# Side-chain replacements in a minibinder for a Roadblock/LAMTOR2 domain

The binder covered a surface of its target, a bacterial Roadblock/LAMTOR2 domain-containing protein, where helices meet the edge of a β-sheet, with hydrophobic side chains lying between them. All structures and effects described here came from structure prediction, and none was measured.

Target sequence: MLQAITKILNNLRSVDGVQACVVVDRDGLLIAKEESTEMNNAEELASLFARAIHSFERSTKTGLKGENIQQLIIERQGDEKLIMSVSSLFILAVMARSNINLGLLRIEMKETIRLLTPLLES

Starting binder, 67 residues: NPIYIPDLLAALVEQIDADGDNVEELKRAVRAVARRHGVKVTLIVDFPGADPDAEDGPVKIRIDADP

The predicted pose of the binder on its target:
């Protein structure tokens, strides 16, 4: 199971411009990561990502019709992007250079979520 | 620029948790963080489409904040 998750994440990390991929459960537990440079405090990042999704969902009142945030992107000018895609089971977070092909990345992240979902339902 | 993007996210979450429970507070929080750190911040939040009468697609909130 972990080997299959790791292979799926490594394919996503290989997209040009991706620096790290992290899978986090909705409670902030780190499930898996793949990175081009060793990431310190991946468990702290996992907790932050889950807390961030909760805070943004509350702030945007996404529960008005029972809907959740599908994706959240934060970026700063000429630097890095943080892209988080959300499912009912987990959060997929990608840290990438600002010049990435965002359209391609979003397609690859959607596919990654599709592949991970049956592995994490059990 | 020296600020690490997860640290920027943490600052946003802290600001939002202190004050915000709606989109207007979210906009103010993003602007405050951008000004405090001297950087331009873009926040994009996509939702599944909620209105059956509108063109289907993600509902998007985009906030661009200058320092």

The binder's first helix laid Leu9, Leu12, Val13 and Ile16 against a patch including target Leu48, Ala52, Phe56 and Ile74. Its first strand and the preceding loop paired with the target backbone between Gln70 and Gln77. Each variant was made from, and compared with, the best design so far, called the incumbent.

## Val59Asn

Val59Asn was predicted to boost binding greatly and was kept. Neither side chain at this binder loop position held a steady target contact. Elsewhere, binder Pro52 gained a backbone hydrogen bond to target Arg106, and binder Asp53 a salt bridge to it, while binder Leu9 left target Leu82. The asparagine may have acted indirectly, favoring a loop shape that reached the arginine.

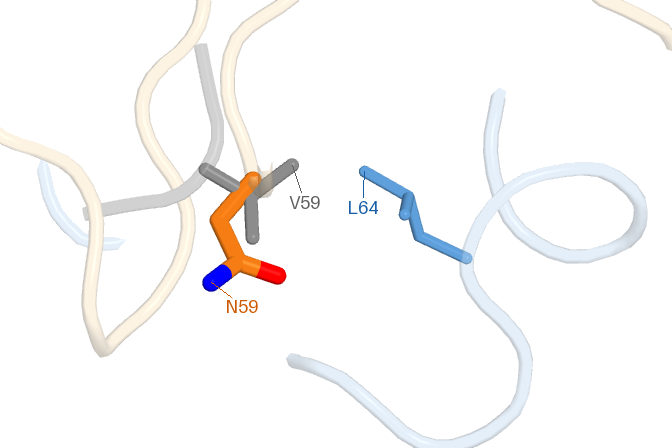
Val59Asn near target Leu64, with the old side chain gray, the new one orange and the target blue. Throughout, dashed lines are the polar contacts of just the one model drawn; the discussion ignores those that don't recur across predictions.

## Val13Gly, Asp21Leu and Asp46Glu

Together, Val13Gly, Asp21Leu and Asp46Glu were predicted to diminish binding sharply, so the incumbent stayed. In the first helix, Gly13 lost valine's contacts with target Arg51 and Ala52. Loop residue Leu21 traded a backbone hydrogen bond to target Thr62 for contact with Ser59, and strand residue Glu46 added a salt bridge to target Arg106. Glycine could have left a gap and loosened the helix, but its effect was not isolated.

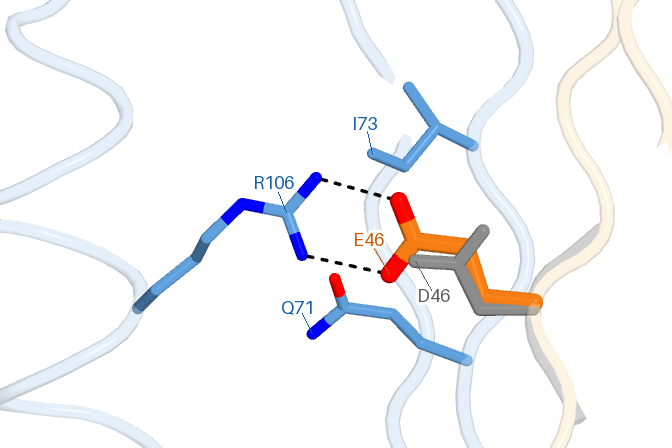
Asp46Glu with target Gln71, Ile73 and Arg106.

## Tyr4Ser

Tyr4Ser boosted predicted binding and joined the incumbent. Just ahead of the binder's first helix, tyrosine had only grazed target Leu45 and Glu80, and serine made no lasting contact. Binder Pro2 and Ile5, however, now rested against target Arg76. Removing a poorly engaged ring perhaps let these neighbors settle.

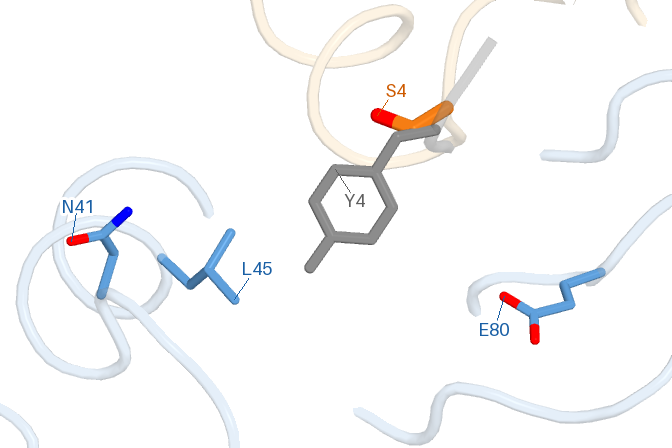
Tyr4Ser with target Asn41, Leu45 and Glu80.

## Gly20Ala, Val41Thr and Leu43Val

The variant combining Gly20Ala, Val41Thr and Leu43Val was predicted to boost binding and became the incumbent. The backbone hydrogen bond from binder loop position 20 moved from target Ser59 to Arg58. On the binder strand, Thr41 gave up target Ile74 and only brushed Glu75, while Val43 kept target Phe56 and exchanged Leu72 for Ile74. Valine's β-branched shape suits strands, which may have helped, though the gain belonged to the set as a whole.

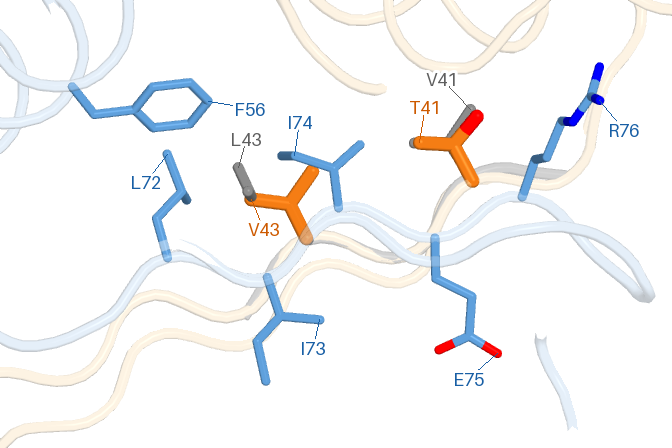
Leu43Val and Val41Thr with target Phe56 and Leu72 through Arg76.

## Leu12Met

Leu12Met left predicted binding about level and was not kept. Methionine reached target Ile74 from the first helix as leucine had, and binder Val30 gained contact with target Phe56. Either hydrophobic side chain apparently served.

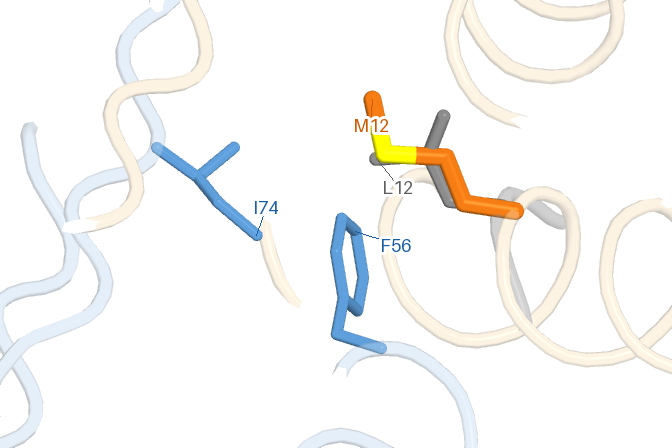
Leu12Met with target Phe56 and Ile74.

## Ala10Met

Predicted binding hardly moved with Ala10Met, and alanine stayed. Both residues lay against target Leu48 from the first helix, so the longer side chain found no new partner.

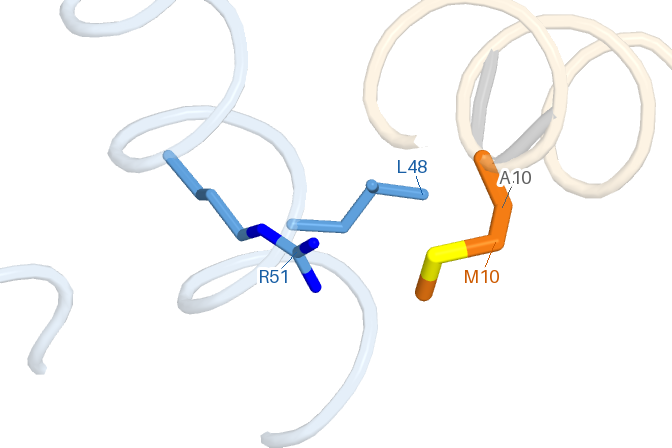
Ala10Met with target Leu48 and Arg51.

## Thr42Asn, Val43Phe and Ile44Trp

Thr42Asn, Val43Phe and Ile44Trp were jointly predicted to diminish binding and were dropped. The binder strand kept its backbone pairing and added contacts: Asn42 hydrogen-bonded to target Glu75, Phe43 reached target Leu72, and Trp44 lay across target Ile73 and Glu75. Yet binder Leu9 and Leu12 lost target Ile74, which met binder Leu8 and Thr41 instead. The bulkier strand may have displaced the helix, although no single replacement could be blamed.

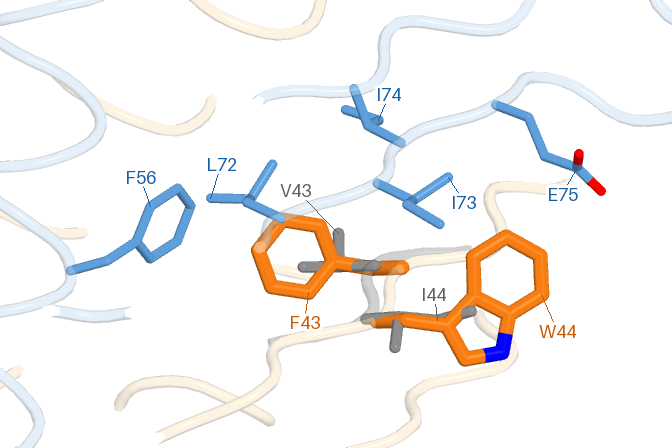
Val43Phe and Ile44Trp with target Phe56 and Leu72 through Glu75.

## Asp46Glu

On its own, Asp46Glu had little predicted effect on binding and was not adopted. This strand residue retained its backbone bonds to target Gln70 and Gln71 and gained a salt bridge to Arg106. Binder Lys60 also came near that arginine, and repulsion may have offset the gain. Although the incumbent had since changed, the result suggested that the earlier sharp loss arose from Val13Gly, Asp21Leu or both.

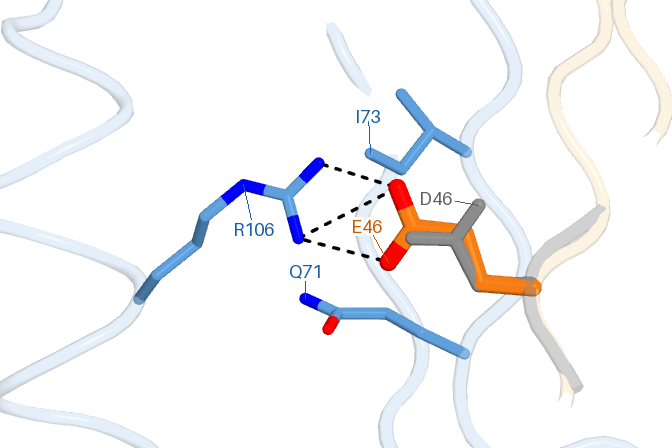
Asp46Glu beside target Gln71, Ile73 and Arg106.

## Thr42Phe

Thr42Phe was predicted neither to boost nor to diminish binding appreciably, so threonine remained. The ring added contact with target Glu75 and Gln77, and the strand's backbone bond to Glu75 persisted. These polar partners probably offered an aromatic group little reward.

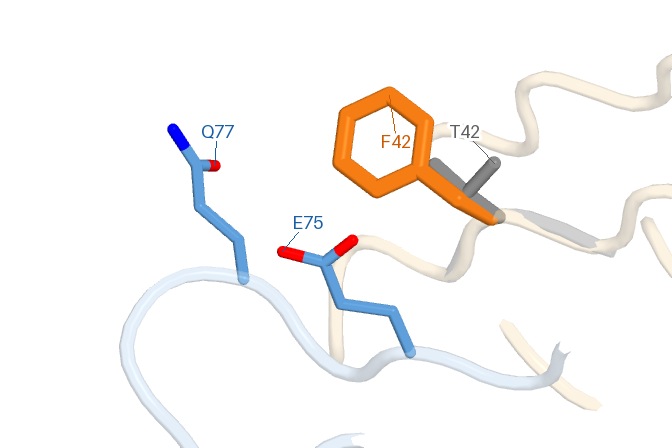
Thr42Phe with target Glu75 and Gln77.

## Phe47Gln

With Phe47Gln, modelled binding was much the same, and the incumbent stood. In the loop after the binder's first strand, phenylalanine had nestled among target Thr60, Leu64, Glu67, Asn68 and Ile69, whereas glutamine only skimmed that region. New contacts from binder Asp46 to target Gln71 and binder Pro48 to target Asn68 may have compensated.

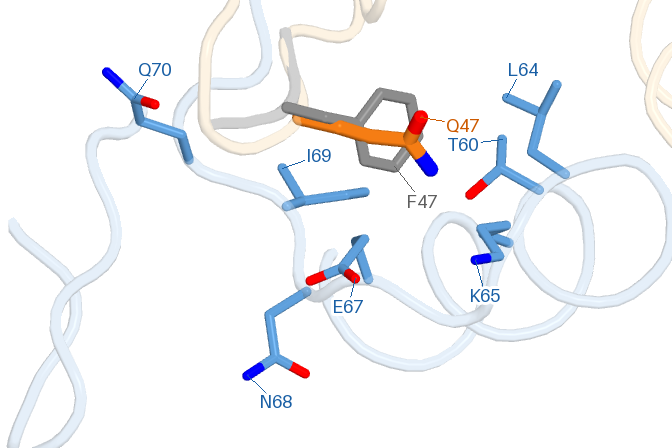
Phe47Gln with target Thr60, Leu64, Lys65 and Glu67 through Gln70.

## Ile16Val

Ile16Val made no clear difference to predicted binding and was set aside. The shorter helix residue preserved contact with target Ser55 and Phe56 and the backbone hydrogen bond to Arg58. Binder Val23 and Leu26 lost contacts with target Ser59, at no evident cost.

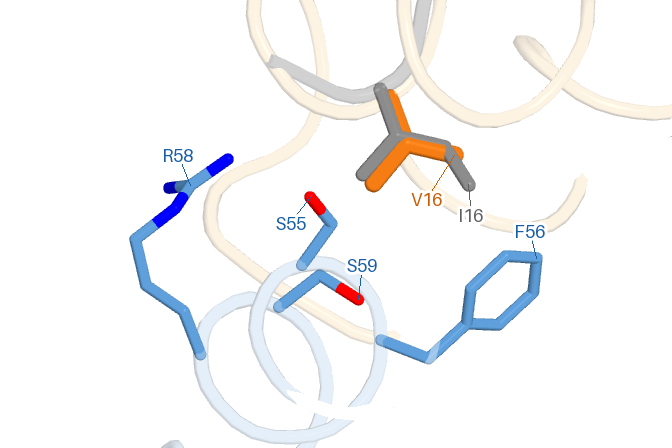
Ile16Val with target Ser55, Phe56, Arg58 and Ser59.

## Ala10Arg, Lys40Pro and Val45Ile

The combination of Ala10Arg, Lys40Pro and Val45Ile roughly matched the incumbent in predicted binding and did not replace it. Helix residue Arg10 still met target Leu48, and loop residue Pro40 kept the backbone bond to target Gln77. On the strand, Ile45 retained target Ile69 and added Phe56, but binder Lys60 approached the like-charged target Arg106. Small effects could have cancelled.

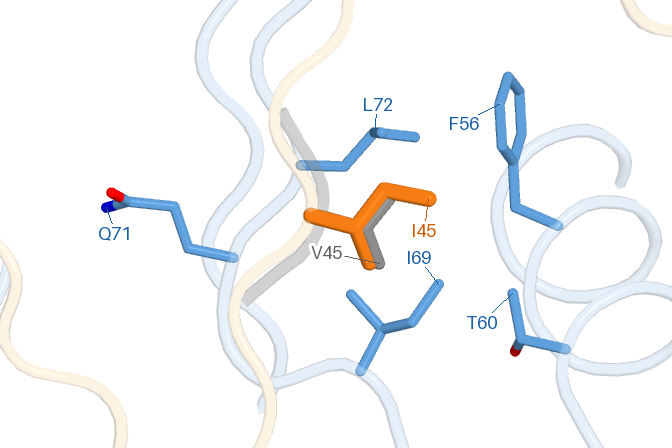
Val45Ile with target Phe56, Thr60, Ile69, Gln71 and Leu72.

## Leu9Ala

Leu9Ala was predicted to leave binding essentially unchanged and was not carried forward. Leucine had reached from the first helix to target Leu48, Phe49, Ala52 and Ile74, while alanine made only glancing contacts. Binder Leu8 picked up target Ile74 as binder Val43 lost it. The contacts did not explain why so large a truncation was tolerated.

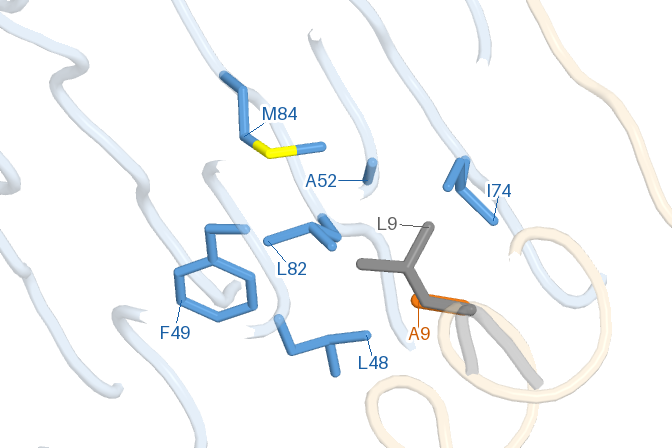
Leu9Ala with target Leu48, Phe49, Ala52, Ile74, Leu82 and Met84.

## Ala10Gly

Computed binding held steady with Ala10Gly, and alanine was retained. Contact with target Leu48 became faint. Together with the methionine and arginine variants, this suggested that little depended on the side chain at this helix position.

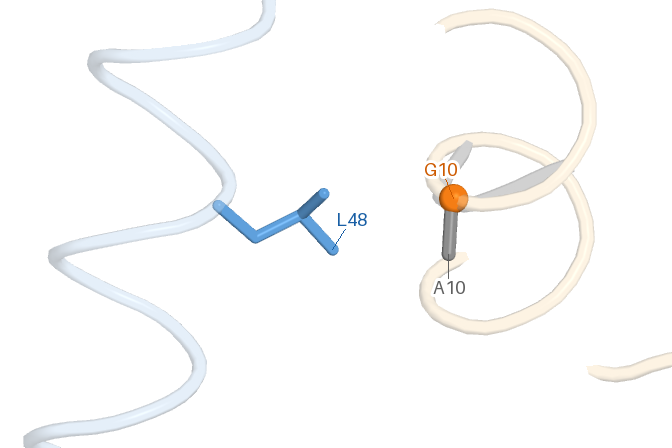
Ala10Gly with target Leu48.

## Ile16Phe

Ile16Phe diminished predicted binding and was discarded. The ring still met target Ser55 and Phe56, but the backbone hydrogen bond to Arg58 disappeared, and binder Leu12 lost target Ile74. Since valine had been tolerated, the site seemed to suit a compact aliphatic group, with a ring perhaps shifting the helix.

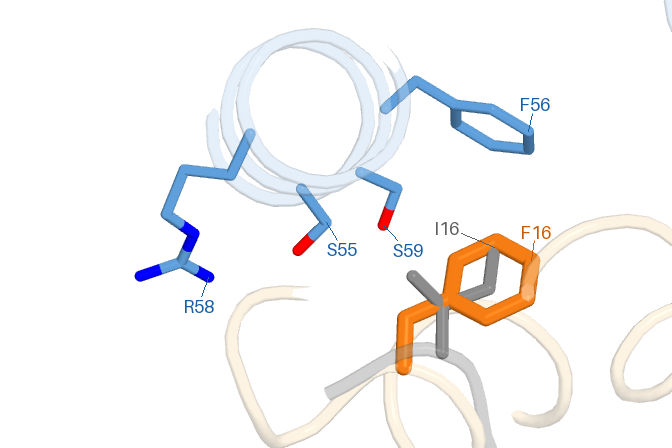
Ile16Phe with target Ser55, Phe56, Arg58 and Ser59.

## Ser4Glu

Ser4Glu was neutral for predicted binding, so serine stayed. Both loop residues merely brushed target Arg76, and glutamate formed no salt bridge. The earlier gain here therefore probably reflected removal of tyrosine more than a need for serine.

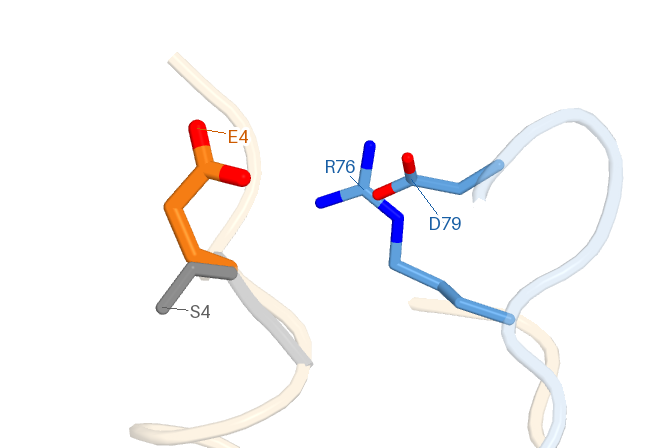
Ser4Glu with target Arg76 and Asp79.

## The final design and the target's preferences

The best design overall came from the fourth variant and carried Tyr4Ser, Gly20Ala, Val41Thr, Leu43Val and Val59Asn. Together these were predicted to boost binding greatly over the start, with a confidently modelled interface.

Final binder: NPISIPDLLAALVEQIDADADNVEELKRAVRAVARRHGVKTTVIVDFPGADPDAEDGPNKIRIDADP

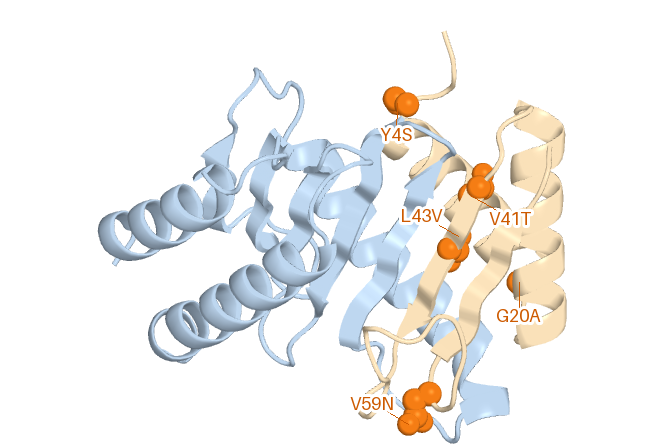
The final complex, with the target pale blue, the binder pale orange and side chains that differ from the start as orange spheres.

The predictions favored a binder that paired with the target's sheet edge and covered Phe56 and Ile74 with moderately sized hydrophobic groups. Binder positions 40, 42, 44 and 46 supplied the pairing through their backbones, and positions 40, 42 and 46 accepted other side chains. The hydrophobic cover came from leucine or methionine at binder position 12, isoleucine or valine at 16, and valine at 43, with Val13 against target Ala52.

Around that core, target arginines met acidic partners: binder Asp17 and Asp21 for Arg58, and binder Asp53 for Arg106. In the binder loops, the predictions preferred asparagine to valine at 59, and serine or glutamate to tyrosine at 4. Binder Leu9 and Phe47 made broad contacts, yet each could be replaced individually.

The predictions argued against phenylalanine at binder position 16 and, from combined replacements only, against crowding the strand with aromatics at 43 and 44 or giving up Val13 and Asp21. Extra contact alone was a poor guide to predicted binding.